Student: The target is a phage ABA sandwich domain-containing protein from the Patescibacteria group, or possibly one domain of it: MIISQSKIDYALTLVRPAAEEILQAVGMTWGPQWVEGVVSVPGLNDFYFHLGRRCDEWDPEWGEKKDFREIAKCKLRLAKRLRMNTSTAVALFSWLLEEGDYLYPGGIYRDGIACAASGAKGRVDESLSEIVVSAIIMVAQLEADARKEHKQMLI

The starting design is an 80-residue minibinder: MSERQERILKALVLIAKGGSRELAYAFAKLILQVLLNSDDDTPEEKKENKEIAKLLIEAVAEANPDNKEEIKKEFEKMVS

Folding the sequences together gives this model.
Amino acid sequence: MIISQSKIDYALTLVRPAAEEILQAVGMTWGPQWVEGVVSVPGLNDFYFHLGRRCDEWDPEWGEKKDFREIAKCKLRLAKRLRMNTSTAVALFSWLLEEGDYLYPGGIYRDGIACAASGAKGRVDESLSEIVVSAIIMVAQLEADARKEHKQMLI
Amino acid sequence: MSERQERILKALVLIAKGGSRELAYAFAKLILQVLLNSDDDTPEEKKENKEIAKLLIEAVAEANPDNKEEIKKEFEKMVS
């Protein structure tokens, strides 16, 4: 299988430096400077990650800390069940929603890969999930190209 | 320039150095959202952010000439 957990981890290393700067910018006034995330690829266990800096530096007066990982898992479940982005499901397919569905942006379903993030604003979470999916697909394409160069096309 | 804007510009430099058009495109969408959707920015900062957003849209479009008008249309929709 071209996508492995090590390839997912590598894809994340490509996006982390820019994502960290952006998350610091987003969180400077109103919130945490990181997201918790989860990737689901068919045939692999779910891959948990974070982007940005997990820390206790942000102001606790803004509220109770949320379990960003559990929220990301909820977004992932909706995206996987409906095979669409969570924002799309809520905006355009509301009759498919069920009790217990987590109704915020941040879950992505694309090309058989699901990814969800939580911690920033919902649209930022969604964009970061899309970036992660794009990086995974890019790494998979690079691996496929490398195999063609060394091993001929396999049918 | 605010510290927030400095962080965003640093992210743009990192994205440009990465050498992937696909990742640069995806990050550009995120950066436009962050630039244009902060209630904490002063009116002057919002004006500066719109100018930066216009330059970013043009740079992405020039980097992808076969899809230039589609890219501008998509990104300008995000601005409105």
């Amino acid at each position: 299988m071209i996508i492995s957990q090590s390839k997912i981890d590598y894809a994340l290393t490509l996006v982390r430096p820019a994502a960290e700067e952006i998350l610091q910018a987003v969180g400077m006034t109103w919130g945490p400077q990181w997201v918790e995330g989860v990737v689901s690829v068919p045939g692999l266990n779910d891959f948990y990650f974070h982007l940005g800096r997990r820390c206790d530096e942000w102001d606790p007066e803004w509220g109770e800390k949320k379990d960003f990982r559990e929220i990301a898992k909820c977004k992932l479940r909706l995206a996987k069940r409906l095979r669409m982005n969570t924002s799309t499901a809520v905006a355009l397919f509301s009759w498919l929603l069920e009790e217990g569905d987590y109704l915020y942006p941040g879950g992505i379903y694309r090309d058989g890969i699901a990814c969800a993030a939580s911690g920033a604003k919902g649209r930022v979470d969604e964009s970061l999930s899309e970036i992660v999916v794009s990086a995974i697909i890019m790494v998979a394409q690079l691996e496929a190209d490398a195999r063609k160069e060394h091993k001929q096309m396999l049918i | 320039m605010s510290e927030r804007q400095e962080r965003i510009l640093k992210a743009l430099v990192l994205i440009a150095k990465g050498g992937s058009r696909e990742l640069a495109y995806a990050f550009a969408k995120l950066i436009l959202q962050v630039l244009l959707n902060s209630d904490d920015d002063t009116p002057e900062e919002k004006k500066e952010n719109k100018e930066i957003a216009k330059l970013l849209i043009e740079a992405v479009a020039e980097a992808n000439p076969d899809n230039k008008e589609e890219i501008k249309k998509e990104f300008e929709k995000m601005v409105s």

Where do they meet?

Tutor: The binder's first two helices lie against a largely helical site. It includes a nonpolar patch around target Val15, Ala18, Ile22, Leu128 and Ile131, along with polar residues such as target Glu21, Gln24 and Ser127. All structures and outcomes here come from computation, not experiment. Substitutions are always in the binder, and each variant is compared with the baseline, the best design so far.

Student: Binder Ile15 rests on target Ala18, and binder Ala26 on target Ile131. Quick sanity check on Ile15→Leu + Ala26→Ile: gain, loss, or wash?

Tutor: A large predicted loss. The variant has no reliable pose, so its contacts are unknown. Branched isoleucine may crowd a spot that suits alanine, though the change at 15 could also be responsible.

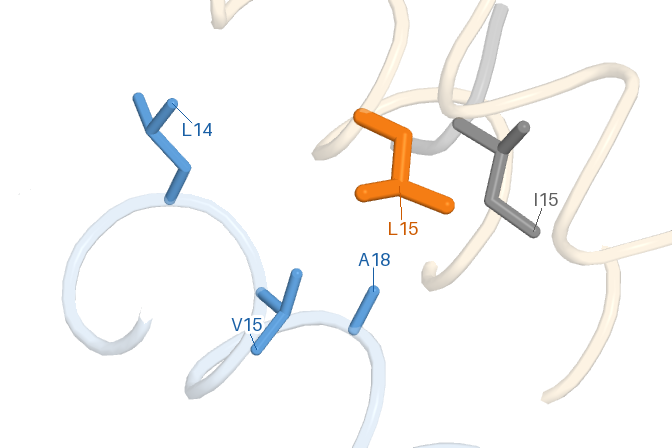
Ile15→Leu near target Leu14, Val15 and Ala18, with the old side chain gray, the new one orange and target residues blue. Throughout, dashed lines are the polar contacts of just the one model drawn; the description keeps to bonds found in a majority of the models.

Student: Binder Leu23 packs against target Val15, Ser134, Ala135 and Met138, and binder Val34 against target Val26. Evaluate Leu23→Ala + Val34→Lys: better binder, worse binder, or equivalent?

Tutor: A far worse binder, by prediction, with no trustworthy placement. Alanine probably leaves leucine's space unfilled, while lysine brings charge to a nonpolar contact.

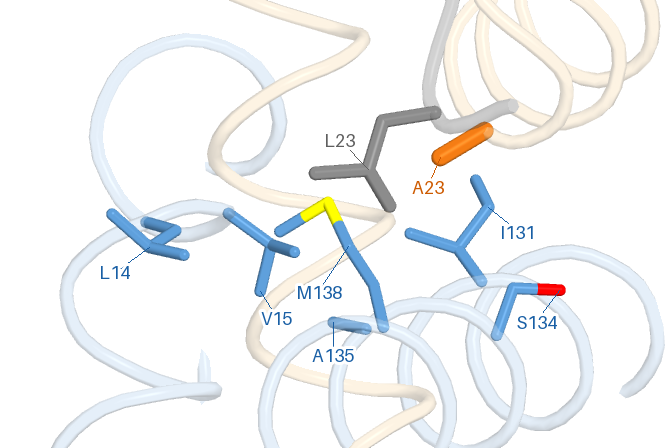
Leu23→Ala, overlaid on the baseline's pose, near target Val15, Ser134, Ala135 and Met138.

Student: Binder Arg7 forms a salt bridge with target Glu21 and a hydrogen bond with target Gln24, while Ala26 meets target Ile131. Briefly: Arg7→Val + Ala26→Asp and binding?

Tutor: The pair is predicted to impair it severely, and no dependable complex emerges. Valine cannot make arginine's polar bonds, and aspartate may pay heavily for shedding water beside an isoleucine.

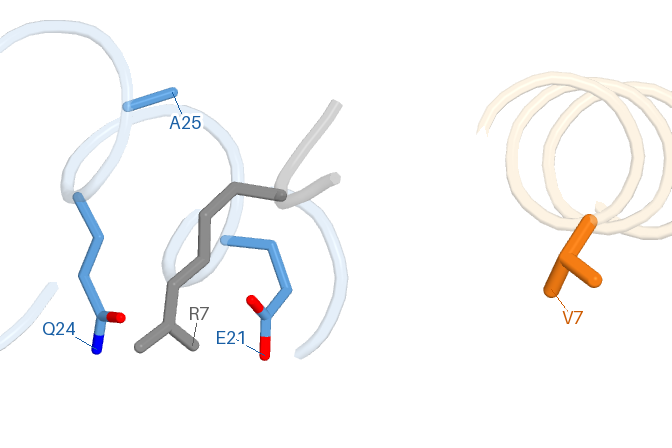
Arg7→Val, overlaid on the baseline's pose, near target Glu21, Gln24 and Ala25.

Student: Binder Leu14 covers target Pro17 and Ala18, and Leu23 lies against target Val15, Ser134, Ala135 and Met138. Is the Leu14→Phe + Leu23→Gln variant worse at binding than the baseline?

Tutor: Yes, it is predicted to be much worse, and its position on the target is uncertain. A polar amide may suit the mostly greasy surroundings of 23 poorly, and a rigid ring may fit awkwardly at 14.

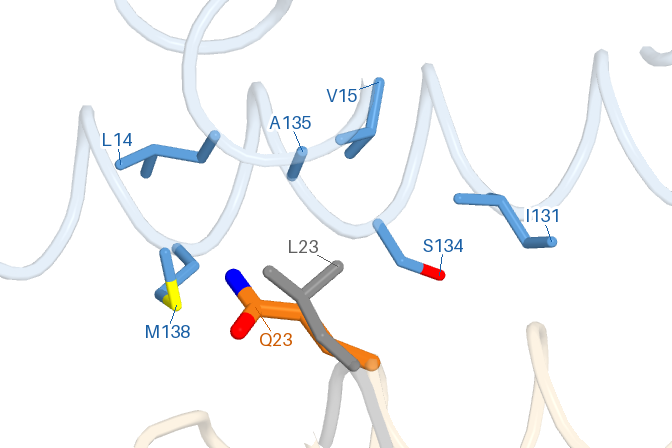
Leu23→Gln, overlaid on the baseline's pose, near target Val15, Ser134, Ala135 and Met138.

Student: Binder Arg4 leans on target Ala25, and Asn37, in a binder loop, grazes target Lys121. Does Arg4→Gln + Asn37→Thr disrupt association?

Tutor: Yes, modelled association is badly disrupted. Yet Gln4 stays against target Ala25 and hydrogen-bonds to its backbone, Thr37 brushes target Trp30 and Lys121, and binder Gln33 gains contact with target Arg123. These contacts don't explain the drop.

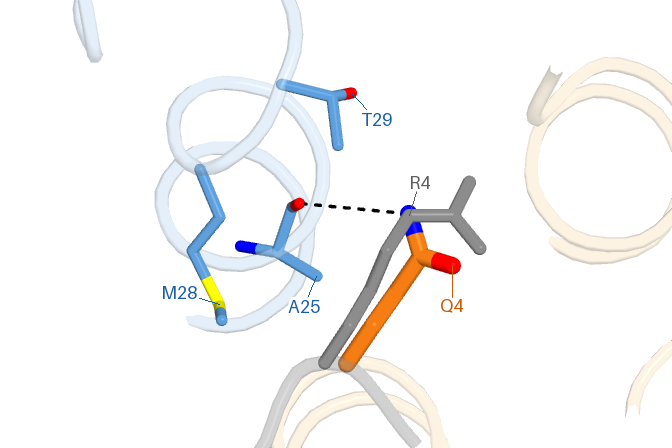
Arg4→Gln near target Ala25, Met28 and Thr29.

Student: Binder Lys10 makes a salt bridge with target Glu21, and Ala26 sits on target Ile131. Would Lys10→Asp + Ala26→Arg bind weaker than the baseline, or stronger?

Tutor: Much weaker, the prediction says, with no credible binding pose. Aspartate likely turns attraction to target Glu21 into repulsion, and arginine may be too bulky at 26.

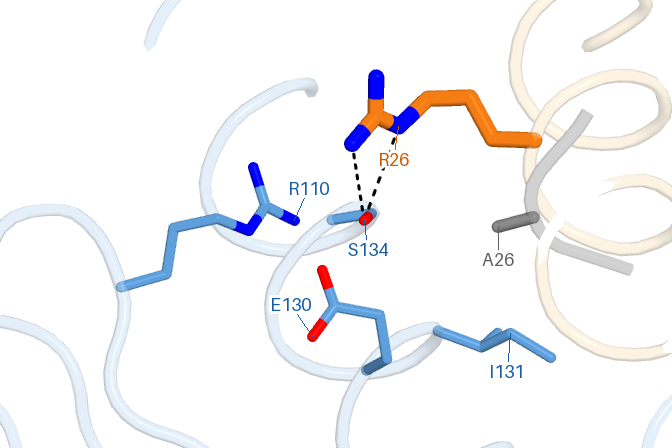
Ala26→Arg near target Arg110, Glu130, Ile131 and Ser134.

Student: Binder Leu14 touches target Pro17 and Ala18, and Val34 touches target Val26. Is Leu14→Met + Val34→Asn a gain, a loss, or a wash?

Tutor: A predicted loss. Met14 keeps both partners and adds target Glu21. Asn34 leaves target Val26 for target Arg123 and hydrogen-bonds to target Ser127, while binder Gln33 loses its own bond to that serine. Binder Ile8 and Leu30 also lose contact with target Ala25 and Val124, respectively. The new hydrogen bond seems merely to replace an old one, at the cost of nonpolar packing.

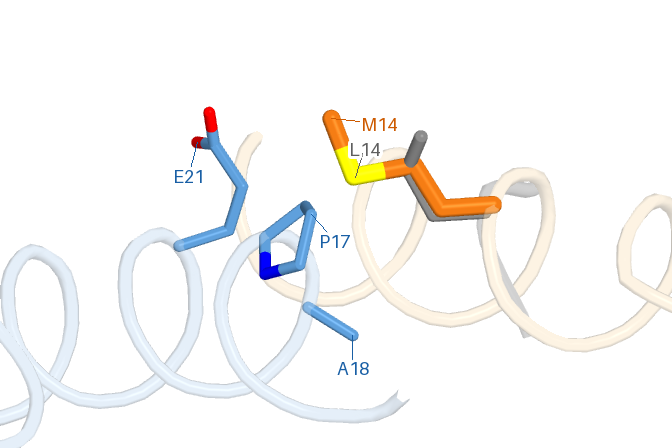
Leu14→Met near target Pro17, Ala18 and Glu21.

Student: Binder Arg7 and Lys10 both pair with target Glu21, and Arg7 also bonds to target Gln24. Evaluate Arg7→Lys + Lys10→Thr: better, worse, or equivalent?

Tutor: Far worse in the model, with no settled pose. Lysine keeps the charge at 7 but lacks arginine's broad hydrogen-bonding group, and threonine is short and neutral. Together they may loosen the hold on target Glu21.

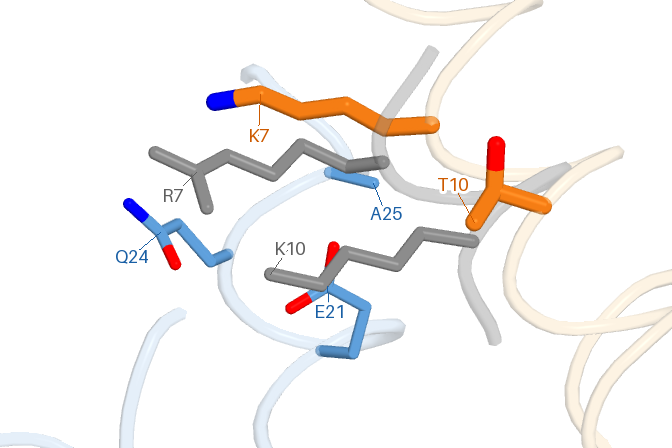
Arg7→Lys + Lys10→Thr near target Glu21, Gln24 and Ala25.

Student: Binder Phe27 contacts target Val15, Ala18, Ala19, Ile22 and Ile131, the last shared with Ala26. Briefly: Ala26→Gln + Phe27→Met and binding?

Tutor: They sharply impair predicted binding. Gln26 only skims target Glu130, Ile131 and Ser134, and Met27 retains just target Ala18 and Ile131. The flat ring probably fills the space between the target's helices better than a slender chain, though glutamine may share the blame.

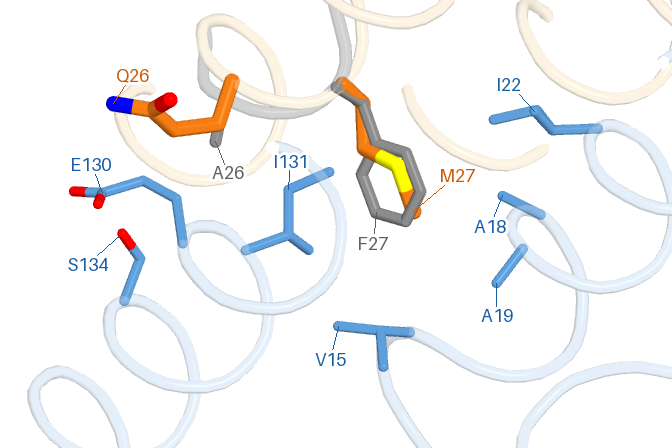
Ala26→Gln + Phe27→Met near target Val15, Ala18, Ala19, Ile22 and Ile131.

Student: Binder Arg7 bonds to target Glu21 and Gln24, while Asn37 hardly reaches target Lys121. Is Arg7→His + Asn37→Asp worse at binding than the baseline?

Tutor: No, it is predicted to be better, and it becomes the baseline. His7 hydrogen-bonds to target Glu21 and packs against target Gln24 and Met28, while Asp37 forms a salt bridge with target Lys121. Binder Lys10 loses its salt bridge, and binder Ile15 its contact with target Ala18. The new charge pair and histidine's packing plausibly outweigh those losses, but their shares can't be separated.

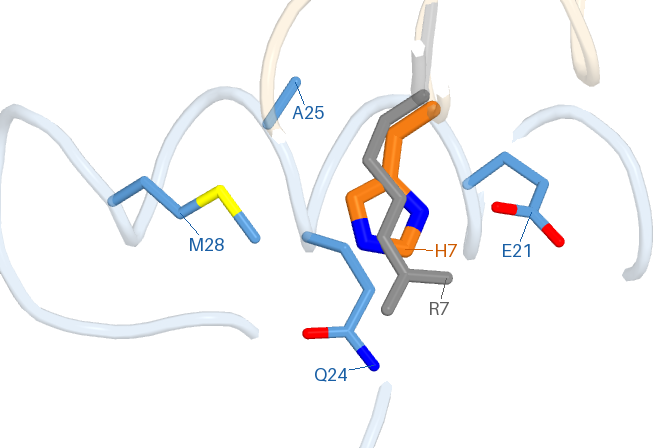
Arg7→His near target Glu21, Gln24, Ala25 and Met28.

Student: In this baseline, binder Arg4 meets target Ala25, and Leu23 meets target Ser134, Ala135 and Met138. Does Arg4→Met + Leu23→Tyr disrupt association?

Tutor: Yes, severely, according to the prediction. Met4 adds target Met28, which binder His7 loses. Tyr23 keeps target Ala135 and Met138 and hydrogen-bonds to the backbone of target Leu14. Binder Ile15 and Ser20 gain packing too, so the contacts offer no clear explanation. Tyrosine may simply be too large here.

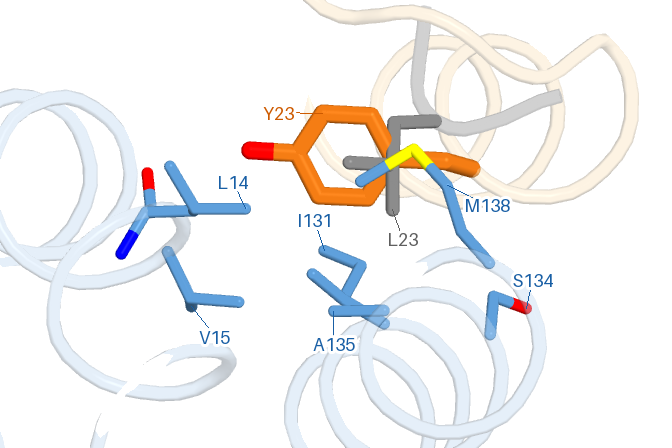
Leu23→Tyr near target Leu14, Ser134, Ala135 and Met138.

Student: Binder Leu14 lies on target Pro17 and Ala18, and Leu23 on target Ser134, Ala135 and Met138. Would Leu14→Met + Leu23→Phe bind weaker or stronger?

Tutor: Weaker is the expectation. Met14 again adds target Glu21. Phe23 contacts target Leu14, Val15, Ile131 and Ala135 but gives up Ser134 and Met138. That shift suggests shape matters at 23 as well as greasiness, although methionine could contribute.

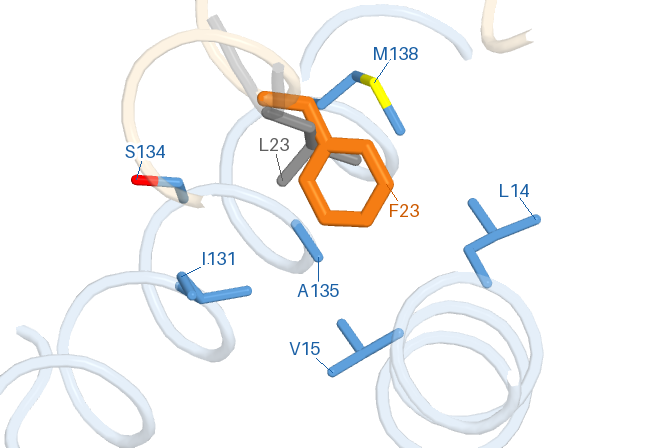
Leu23→Phe near target Leu14, Val15, Ile131, Ala135 and Met138.

Student: Binder His7 touches target Glu21, Gln24 and Met28, and Leu14 touches target Pro17 and Ala18. Quick check on His7→Arg + Leu14→Ser: gain, loss, or wash?

Tutor: A computed loss. Arg7 restores its bonds to target Glu21 and Gln24, and binder Arg4 and Ile15 pick up target Met28 and Ala18, respectively. Ser14, however, reaches only target Ala18. Uncovering the proline may be costly, but with both positions changed, this doesn't prove histidine beats arginine.

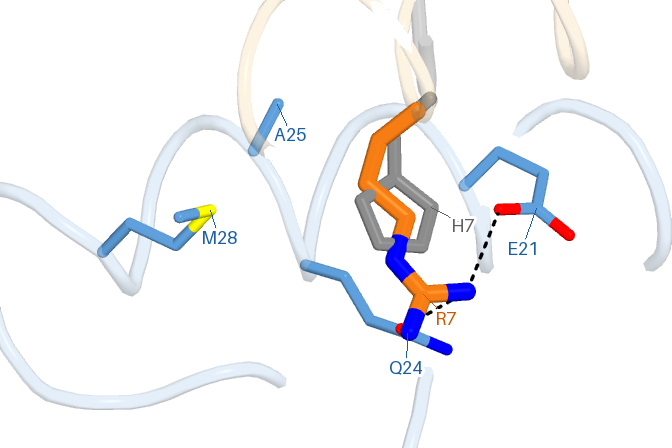
His7→Arg near target Glu21, Gln24, Ala25 and Met28.

Student: Binder Leu14 packs against target Pro17 and Ala18, and binder Lys29 just brushes target Glu130. Evaluate Leu14→Phe + Lys29→Glu: better, worse, or equivalent?

Tutor: A much worse binder, as modelled. Phe14 keeps the same partners, and Glu29 has no lasting target contact. Binder Ser20 and Leu23 gain packing, but binder Phe27 loses target Ala19. The ring may nudge the interface out of place, or Glu29 may be repelled by target Glu130.

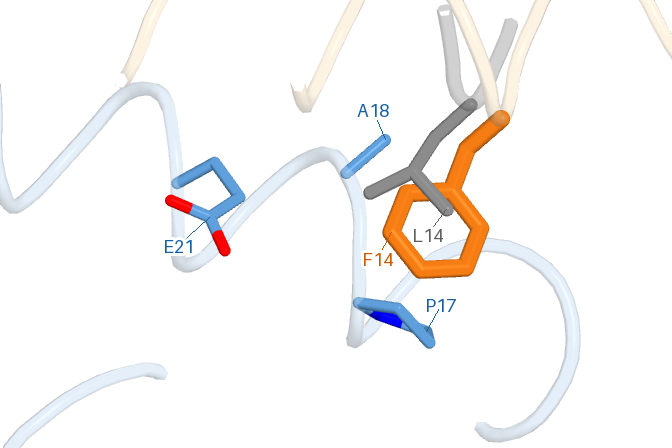
Leu14→Phe near target Pro17, Ala18 and Glu21.

Student: Binder Gly18 has no consistent target contact, and binder Asp40 now only grazes target Thr29. Briefly: Gly18→Met + Asp40→Lys and binding?

Tutor: They improve predicted binding, so this is the new baseline. Met18 lightly touches target Leu14, Val15 and Ala18, and Lys40 still just grazes target Thr29. Binder Leu23 regains target Val15, and binder Gln33 packs against target Arg123. Such light contacts explain little directly. Replacing glycine may steady the binder's first helix and add nonpolar cover, but neither substitution is tested alone.

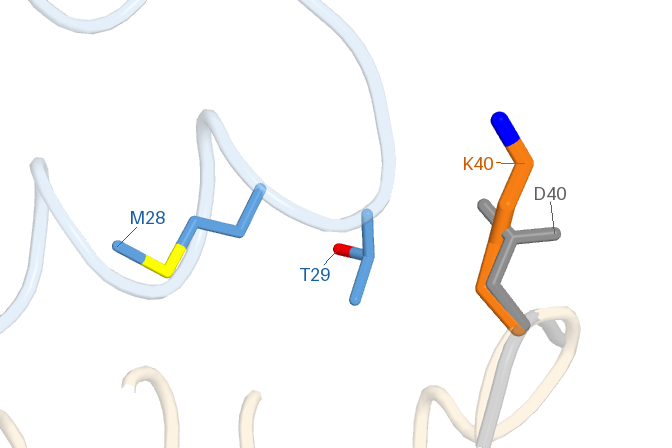
Asp40→Lys near target Met28 and Thr29.

Student: Binder Ala26 rests on target Ile131, and binder Leu30 among target Ile22, Val124, Ser127, Leu128 and Ile131. Is Ala26→Leu + Leu30→Tyr worse at binding than the baseline?

Tutor: Yes, it is predicted to be worse. Leu26 adds target Glu130, Tyr30 keeps leucine's partners, and binder Glu22 gains a hydrogen bond to target Ser134. The contacts alone don't account for the decline; the extra bulk may strain an already filled interface.

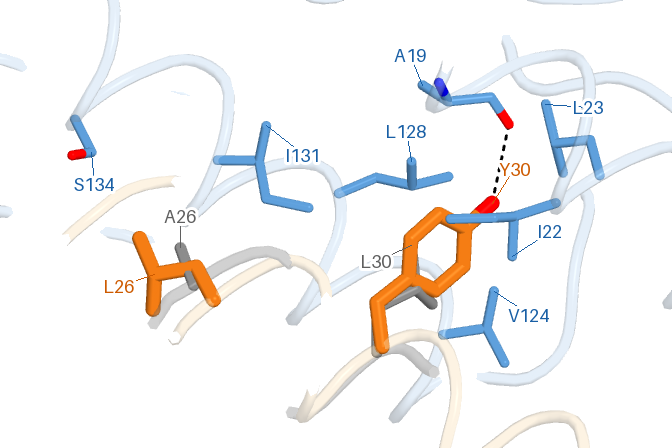
Ala26→Leu + Leu30→Tyr near target Ile22, Val124, Leu128 and Ile131.

Student: Which design is best overall?

Tutor: The one carrying Arg7→His + Gly18→Met + Asn37→Asp + Asp40→Lys. It is predicted to bind better than the start, with a confidently modelled interface: MSERQEHILKALVLIAKMGSRELAYAFAKLILQVLLDSDKDTPEEKKENKEIAKLLIEAVAEANPDNKEEIKKEFEKMVS

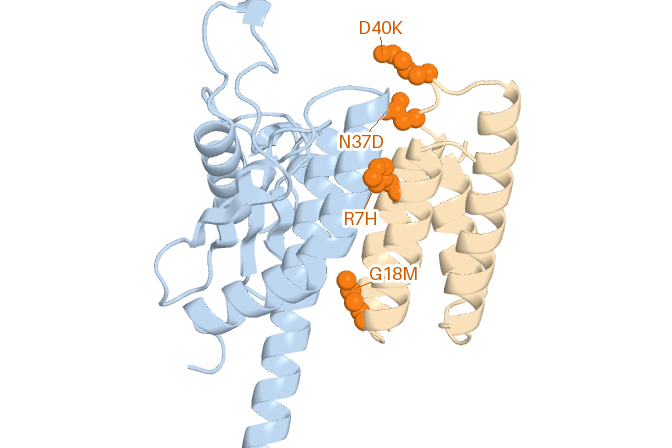
The whole final complex, with the target pale blue, the binder pale orange and side chains that differ from the start as orange spheres.

Student: So what does this target want from a binder?

Tutor: The substitutions all come in pairs, so lessons about single positions are inferences. The predictions favor keeping the nonpolar core: binder Phe27 and Leu30 against target Ile22, Ile131 and their neighbors, Leu23 by target Ala135 and Met138, Leu14 over target Pro17 and Ala18, and Val34 on target Val26. Position 26 seems to need something small, since every variant enlarging that alanine fares worse.

Around the core, they favor a residue at binder position 7 that both bonds to target Glu21 and packs, as histidine does, with Lys10 nearby, Gln33 bonding to target Ser127, and an acid at 37 facing target Lys121. Met18 and Lys40 are favored as a pair. They argue against aromatic rings at 14, 23 or 30, polar or charged replacements in the core, and acids facing target Glu21 or Glu130.